The target is a DUF6881 domain-containing protein from Tenacibaculum maritimum.

Target sequence: MNYYKAKWLTATKEDPFRMIFEIGSDRFETRKIEFFERGLYGYAYNELEFNGTGLGTVPVPPIKEINESPEFEVEEITKSEFEFLWTLLIKNNTPNATEEDNS

Starting nanobody binder, numbered sequentially along the chain: QVQLQESGGGLVQAGGSLRLSCAASGNIFGIISTGWYRQAPGKERELVASINVLGDTDYADSVKGRFTISRDNAKNTVYLQMNSLKPEDTAVYYCAALRNIPIDPGSRTGVNTDYWGQGTQVTVSS

Every structure and every change in binding here comes from computation, not measurement.

## Variant 1

Binder Ile28 in CDR1 rests on target Leu88, and Pro102 in CDR3 on target Tyr41 and Phe50. Good or bad for binding: p.Ile28Thr + p.Pro102Thr?

Prediction: Bad. The starting design remains the baseline, the best so far. No reliable pose emerges, but polar threonines may suit these nonpolar contacts poorly.

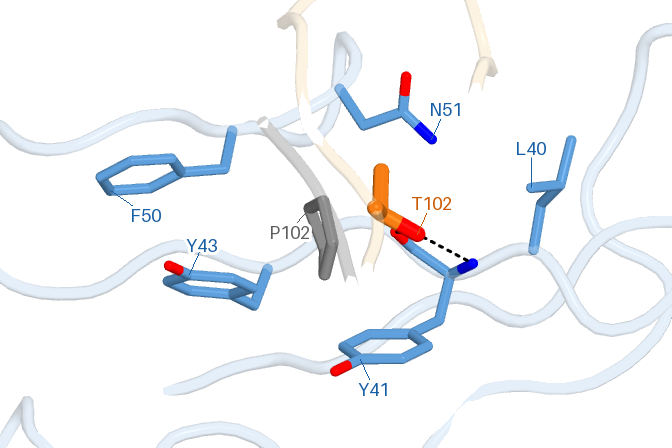
Close-up of p.Pro102Thr with target Tyr41 and Phe50, showing the old side chain gray, the new orange and the target's residues blue. Here and below, any dashes link polar atoms that lie close in one sampled model; only those that persist from model to model count as bonds in the text.

## Variant 2

Binder Asn100 lies against target Gly39 and Leu40, its backbone hydrogen-bonding to Tyr41; binder Ile103 grazes target Phe50. Following p.Asn100Ser + p.Ile103Glu, how does binding compare with the baseline?

Prediction: It binds better and becomes the baseline. Ser100 hydrogen-bonds to the target's Gly39 backbone, and binder Asn112 to its Arg38 backbone, while Glu103 only brushes Phe50. The smaller serine may seat the loop better, though neither swap is tested alone.

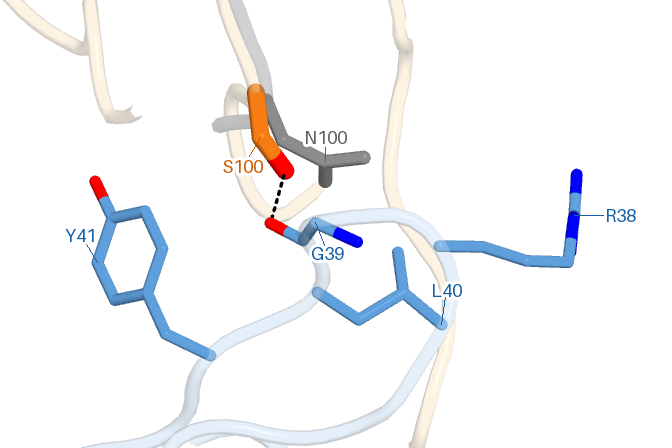
Close-up of p.Asn100Ser with target Arg38, Gly39, Leu40 and Tyr41.

## Variant 3

In CDR1, binder Asn27 skims target Asp101, and Ile31 skims target Leu88. Could p.Asn27Tyr + p.Ile31Lys cost the binder some grip?

Prediction: Yes, the grip loosens sharply, and the baseline stays. The pose is uncertain, and such faint original contacts do not explain the loss.

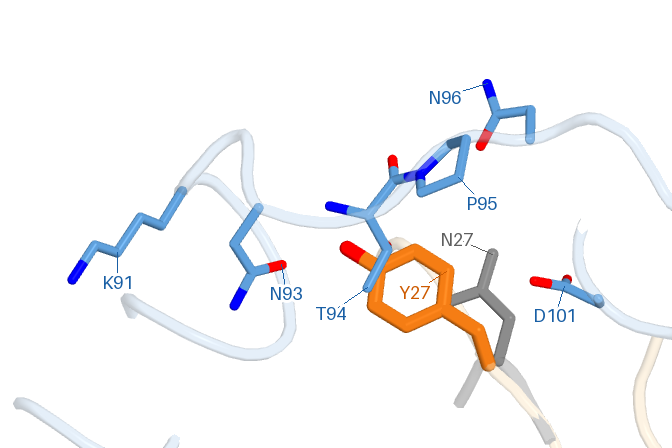
Close-up of p.Asn27Tyr, overlaid on the baseline pose, with target Asn93, Pro95 and Asp101.

## Variant 4

Binder Asp104 lightly touches target Phe50 and Asn51, and the binder's Thr109 backbone hydrogen-bonds to Asn51. Does p.Asp104Phe + p.Thr109Leu cost us any binding?

Prediction: Yes, much is lost, so both swaps are dropped. No dependable pose appears; replacing small polar groups with larger hydrophobic ones may distort CDR3.

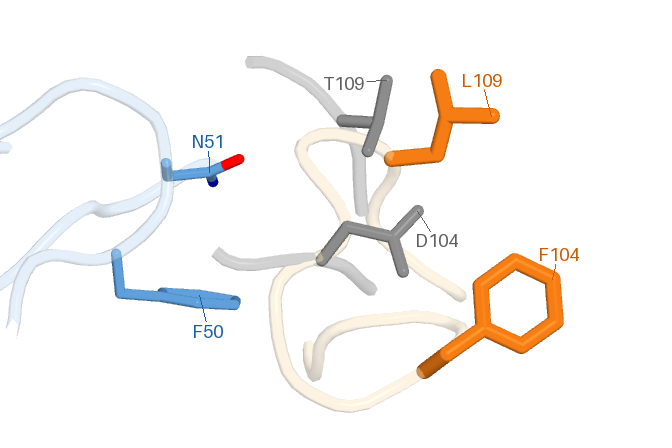
Close-up of p.Asp104Phe + p.Thr109Leu with target Phe50 and Asn51.

## Variant 5

Binder Pro102 sits on target Tyr41 and Phe50, while Asn112 bonds to the target's Arg38 backbone. How should p.Pro102Ile + p.Asn112Ser rank against the baseline?

Prediction: Level, so the baseline stands. Ile102 meets target Tyr41, Tyr43 and Asn51, Ser112 loses the hydrogen bond, and binder Phe29 reaches target Asn92. Isoleucine, nonpolar like proline, seems acceptable against these aromatic rings.

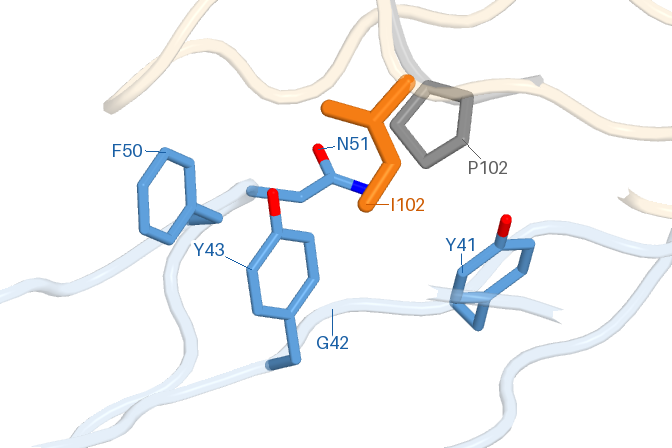
Close-up of p.Pro102Ile with target Tyr41, Tyr43, Phe50 and Asn51.

## Variant 6

Binder Ser100 bonds to the target's Gly39 backbone, and Gly106 skirts target Phe50, Asn51 and Gly52. Good or bad for binding: p.Ser100Asn + p.Gly106Ser?

Prediction: Neither, and nothing is kept. Asn100 returns to target Gly39 and Leu40, Ser106 makes no lasting contact, and binder Asn112 loses its bond to target Arg38. Serine at 100 may therefore not be the whole explanation for the earlier gain.

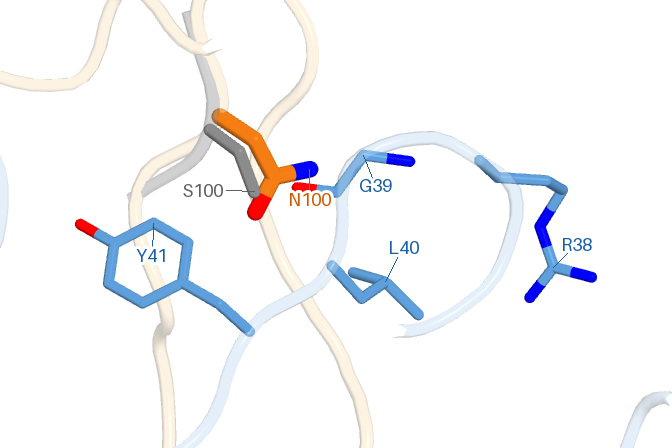
Close-up of p.Ser100Asn with target Arg38, Gly39, Leu40 and Tyr41.

## Variant 7

Binder Leu98 grazes target Gly39; Arg108 leans on target Phe36 and hydrogen-bonds to the Glu14 backbone. Following p.Leu98Asn + p.Arg108Asn, how does binding compare?

Prediction: It is comparable, leaving the baseline unchanged. Asn98 has no stable contact, and Asn108 only brushes target Leu40, Asn51 and Gly52. The arginine's contacts appear dispensable, at least with a small polar replacement.

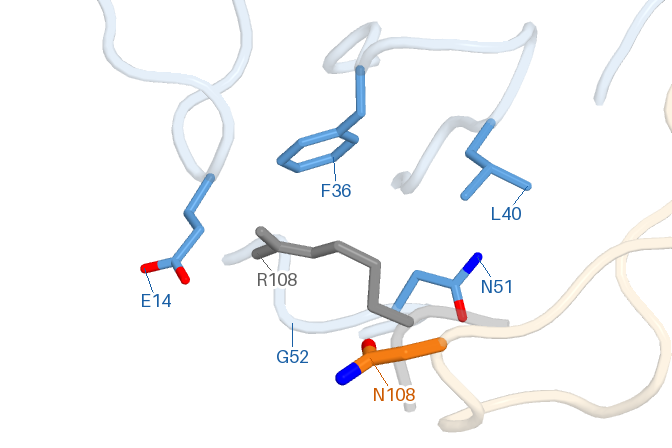
Close-up of p.Arg108Asn with target Glu14, Phe36, Leu40 and Asn51.

## Variant 8

Binder Leu98 and Gly110 lightly touch target Gly39 and Leu40, respectively. Could p.Leu98Ile + p.Gly110Leu loosen the grip?

Prediction: Yes, greatly, and the pair is discarded. No trustworthy pose results. Position 110 may need glycine's small size or backbone freedom, though the branched Ile98 could contribute.

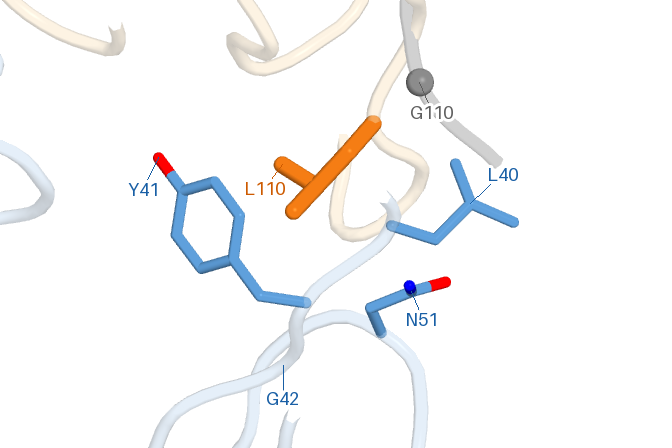
Close-up of p.Gly110Leu with target Leu40, Tyr41 and Asn51.

## Variant 9

Binder Ile28 rests on target Leu88, and Leu98 skims target Gly39. Does p.Ile28Leu + p.Leu98Met cost any binding?

Prediction: No, binding holds, as does the baseline. Leu28 just reaches target Leu88, and Met98 just reaches target Arg38 and Gly39. Both positions seem to tolerate these similar hydrophobic side chains.

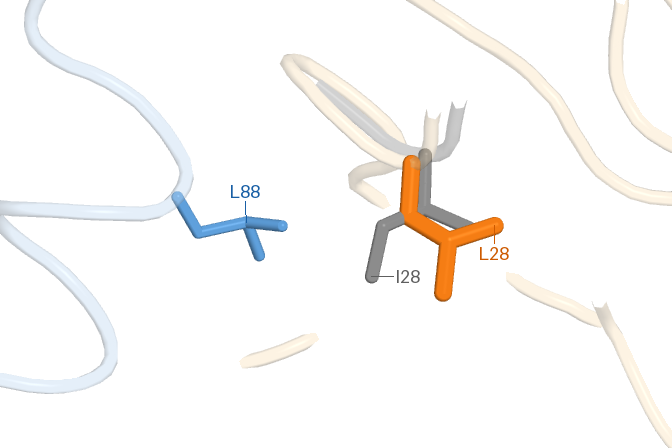
Close-up of p.Ile28Leu with target Leu88.

## Variant 10

Binder Ile32 packs against target Gly39 and Tyr41, and Pro105 against target Phe50. Where should p.Ile32Leu + p.Pro105Arg rank?

Prediction: Level with the baseline, which stays. Leu32 keeps both contacts and adds target Leu89, while Arg105 still lies on target Phe50. Arginine's long aliphatic stem can plausibly stand in for the proline ring.

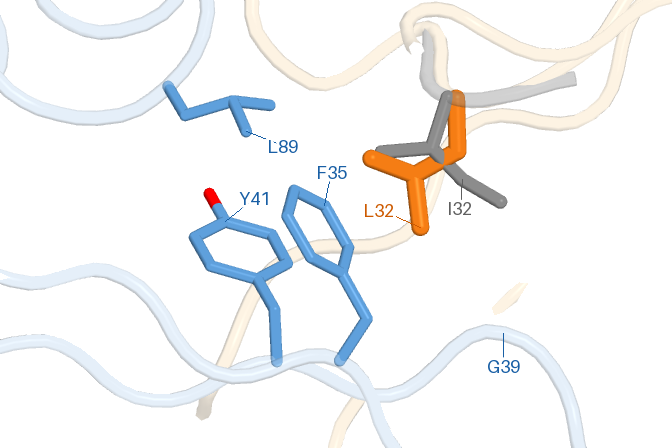
Close-up of p.Ile32Leu with target Gly39, Tyr41 and Leu89.

## Variant 11

Binder Pro105 contacts target Phe50, whereas Thr113 has no regular partner on the target. Good or bad for binding: p.Pro105Ile + p.Thr113Phe?

Prediction: Neither, so the baseline continues. Neither new side chain stays in touch with the target, suggesting that the proline's contact contributes little.

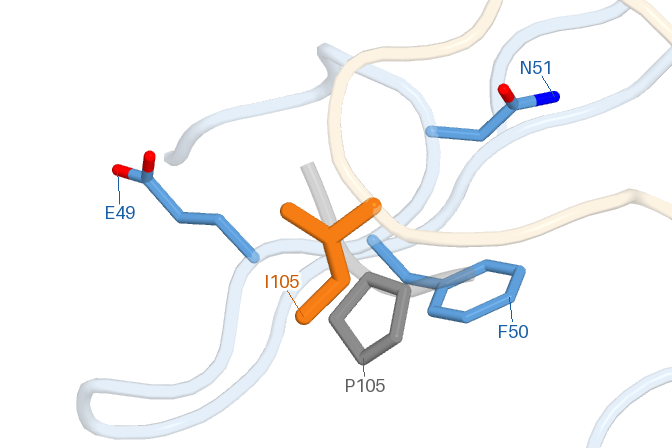
Close-up of p.Pro105Ile with target Glu49, Phe50 and Asn51.

## Variant 12

Binder Arg108 engages target Phe36 and the Glu14 backbone, and Gly110 grazes target Leu40. Following p.Arg108Phe + p.Gly110Arg, how does binding compare?

Prediction: It is far worse, and neither swap survives. The pose is unresolved. This second loss with a large residue at 110 hints at crowding, but Phe108 may share responsibility.

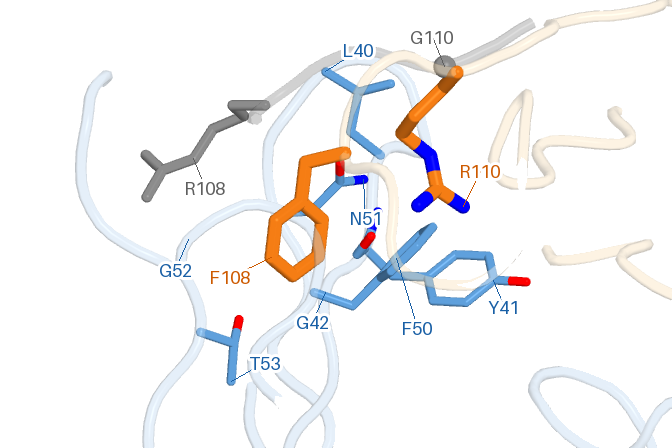
Close-up of p.Arg108Phe + p.Gly110Arg, overlaid on the baseline pose, with target Leu40, Phe50 and Asn51.

## Variant 13

In CDR2, binder Leu54 packs against target Arg18 and Phe35, its backbone bonding to Lys5. Binder Arg108 meets target Glu14 and Phe36. Could p.Leu54Asn + p.Arg108Met weaken the grip?

Prediction: Yes, severely; the baseline is retained. No convincing pose forms. Polar asparagine probably covers target Phe35 poorly, although methionine's effect cannot be separated out.

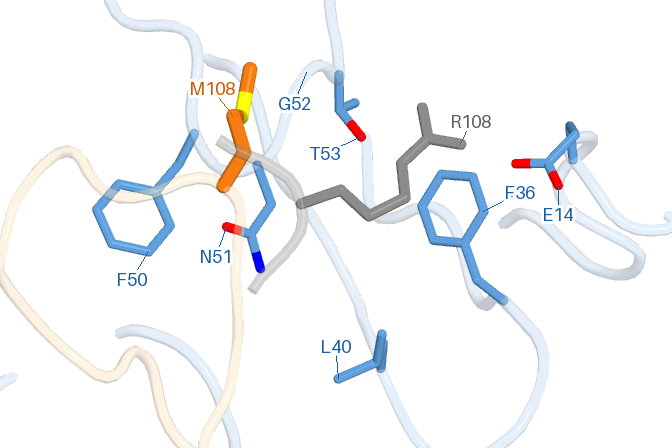
Close-up of p.Arg108Met, overlaid on the baseline pose, with target Glu14, Phe36 and Asn51.

## Variant 14

The binder's Thr109 backbone bonds to target Asn51, and Gly110 skims target Leu40. Does p.Thr109Tyr + p.Gly110Ile cost any binding?

Prediction: Yes, binding is lost, and the swaps are set aside. Ile110 now presses on target Leu40, but Tyr109 holds no steady contact. Added bulk may pull the loop away from target Asn51.

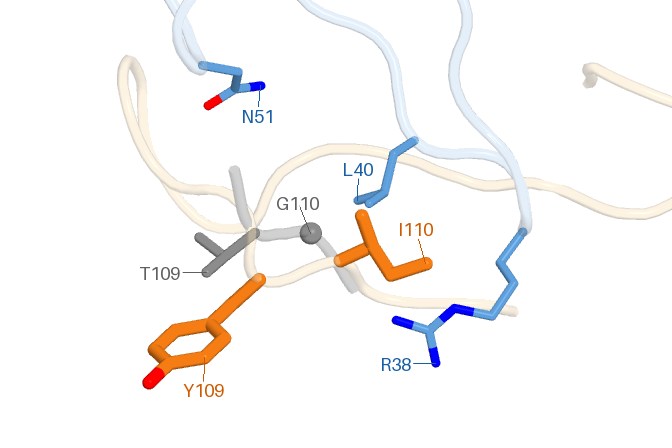
Close-up of p.Thr109Tyr + p.Gly110Ile with target Arg38, Leu40 and Asn51.

## Variant 15

Binder Val53 nestles against target Phe35, Leu85 and Leu88, while Asp104 brushes target Phe50 and Asn51. Where should p.Val53Phe + p.Asp104Tyr rank?

Prediction: Far below the baseline, which stands. With no credible pose, the cause is uncertain: phenylalanine may overfill valine's niche, or position 104 may resist aromatic rings.

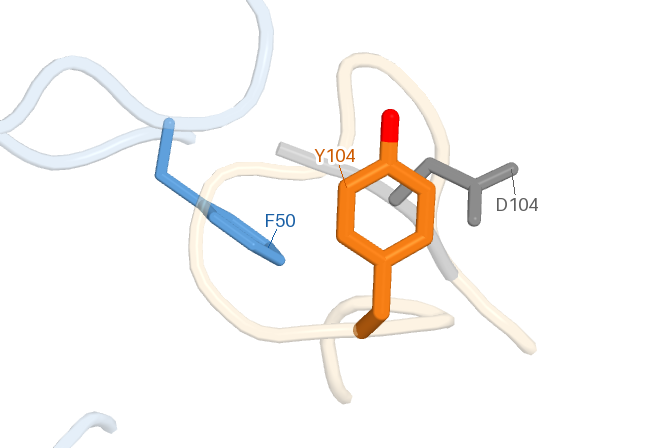
Close-up of p.Asp104Tyr, overlaid on the baseline pose, with target Phe50.

## Variant 16

Binder Gly30 shares a backbone-to-backbone hydrogen bond with target Leu88, and Arg108 contacts target Glu14 and Phe36. Good or bad for binding: p.Gly30Leu + p.Arg108Leu?

Prediction: Very bad, so neither is adopted. The placement is unreliable. A side chain at 30 could obstruct the close backbone approach, and 108 may favor polar residues.

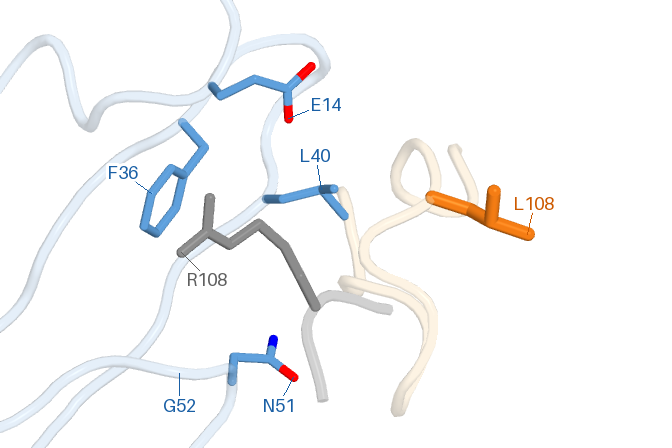
Close-up of p.Arg108Leu, overlaid on the baseline pose, with target Glu14, Phe36 and Asn51.

## Variant 17

Binder Phe29 spreads over target Leu88, Leu89, Ile90 and Lys91, and Pro105 rests on target Phe50. Following p.Phe29Gly + p.Pro105Arg, how does binding compare?

Prediction: It binds better and becomes the baseline. The pose shifts: Gly29 only grazes target Leu88, Asn92 and Asn93, and Arg105 has no persistent contact. Binder Arg99 and the Ser100 backbone gain hydrogen bonds to target Asn93, and binder Pro102 reaches target Tyr43, while binder Val53 leaves target Leu88.

Since p.Pro105Arg was part of a neutral pair earlier, removing the phenyl ring may be what lets the binder resettle, though that swap is never isolated.

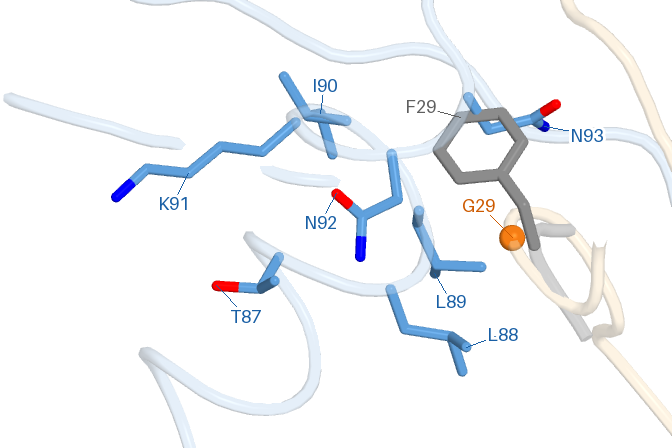
Close-up of p.Phe29Gly with target Leu88, Leu89, Lys91 and Asn93.

## Variant 18

Binder Glu103 now pairs backbones with target Asn51, and Asn112 bonds to the target's Arg38 backbone. Could p.Glu103Gly + p.Asn112Thr cost some grip?

Prediction: No, the grip tightens, and both swaps are kept. The Gly103 backbone bonds to target Asn51, and Thr112 settles on target Gly39. Binder Gly106 and Gly110 gain backbone hydrogen bonds to target Glu49 and Asn51, respectively, and binder Arg105 meets target Leu48.

Binder Asp104 leaves target Phe50, and binder Arg108 loses its contact with target Glu14 and a backbone bond to Asn51. Glycine's flexibility may let CDR3 follow this strand more closely, but either swap could be responsible.

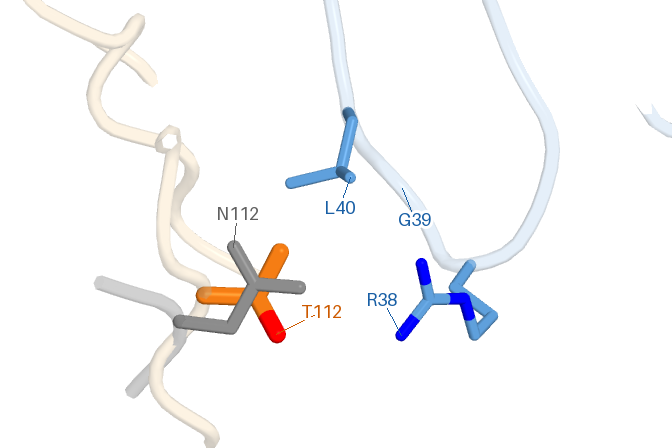
Close-up of p.Asn112Thr with target Arg38, Gly39 and Leu40.

## What this target wants

The best design carries p.Phe29Gly + p.Asn100Ser + p.Ile103Gly + p.Pro105Arg + p.Asn112Thr. It is predicted to bind far better than the start, with moderate confidence in the interface.

Final sequence: QVQLQESGGGLVQAGGSLRLSCAASGNIGGIISTGWYRQAPGKERELVASINVLGDTDYADSVKGRFTISRDNAKNTVYLQMNSLKPEDTAVYYCAALRSIPGDRGSRTGVTTDYWGQGTQVTVSS

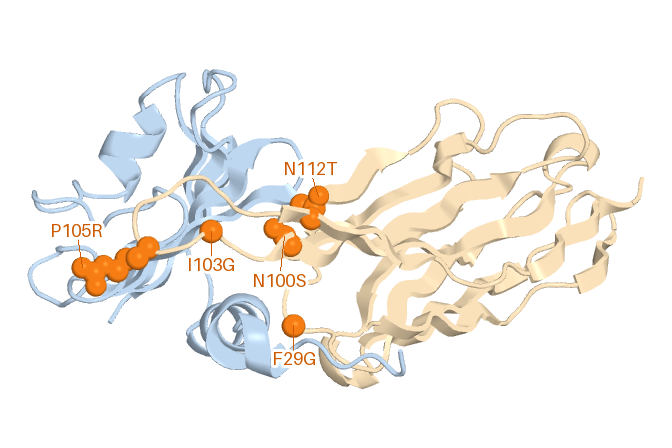
The final complex, with the target pale blue, the binder pale orange and side chains that differ from the start as orange spheres.

The predictions favor modest nonpolar side chains on the target's hydrophobic surface: binder Ile32 or leucine against target Tyr41, Val53 against target Phe35 and Leu85, Leu54 against target Ile20 and Phe35, and Pro102 or isoleucine against target Tyr41 and Tyr43. Alongside these, binder Asp56 forms a salt bridge with target Arg18, Arg99 and Ser100 hydrogen-bond to target Asn93, and framework Asn73 rests on target Phe84.

They also favor close backbone contact. Binder Gly30 bonds to target Leu88, Gly106 to target Glu49, and Gly103, Ser107, Thr109 and Gly110 to target Asn51. Small residues appear to suit these positions, as well as 29, 100 and 112, while position 108 fares best with polar arginine or asparagine.

The swaps to avoid are those adding bulk at binder positions 30, 53, 104, 109 and 110, hydrophobic residues at 108, polar ones at 28, 54 and 102, and the pairing of Tyr27 with Lys31. Each comes from a double swap predicted to weaken binding, so any single position's share remains an inference.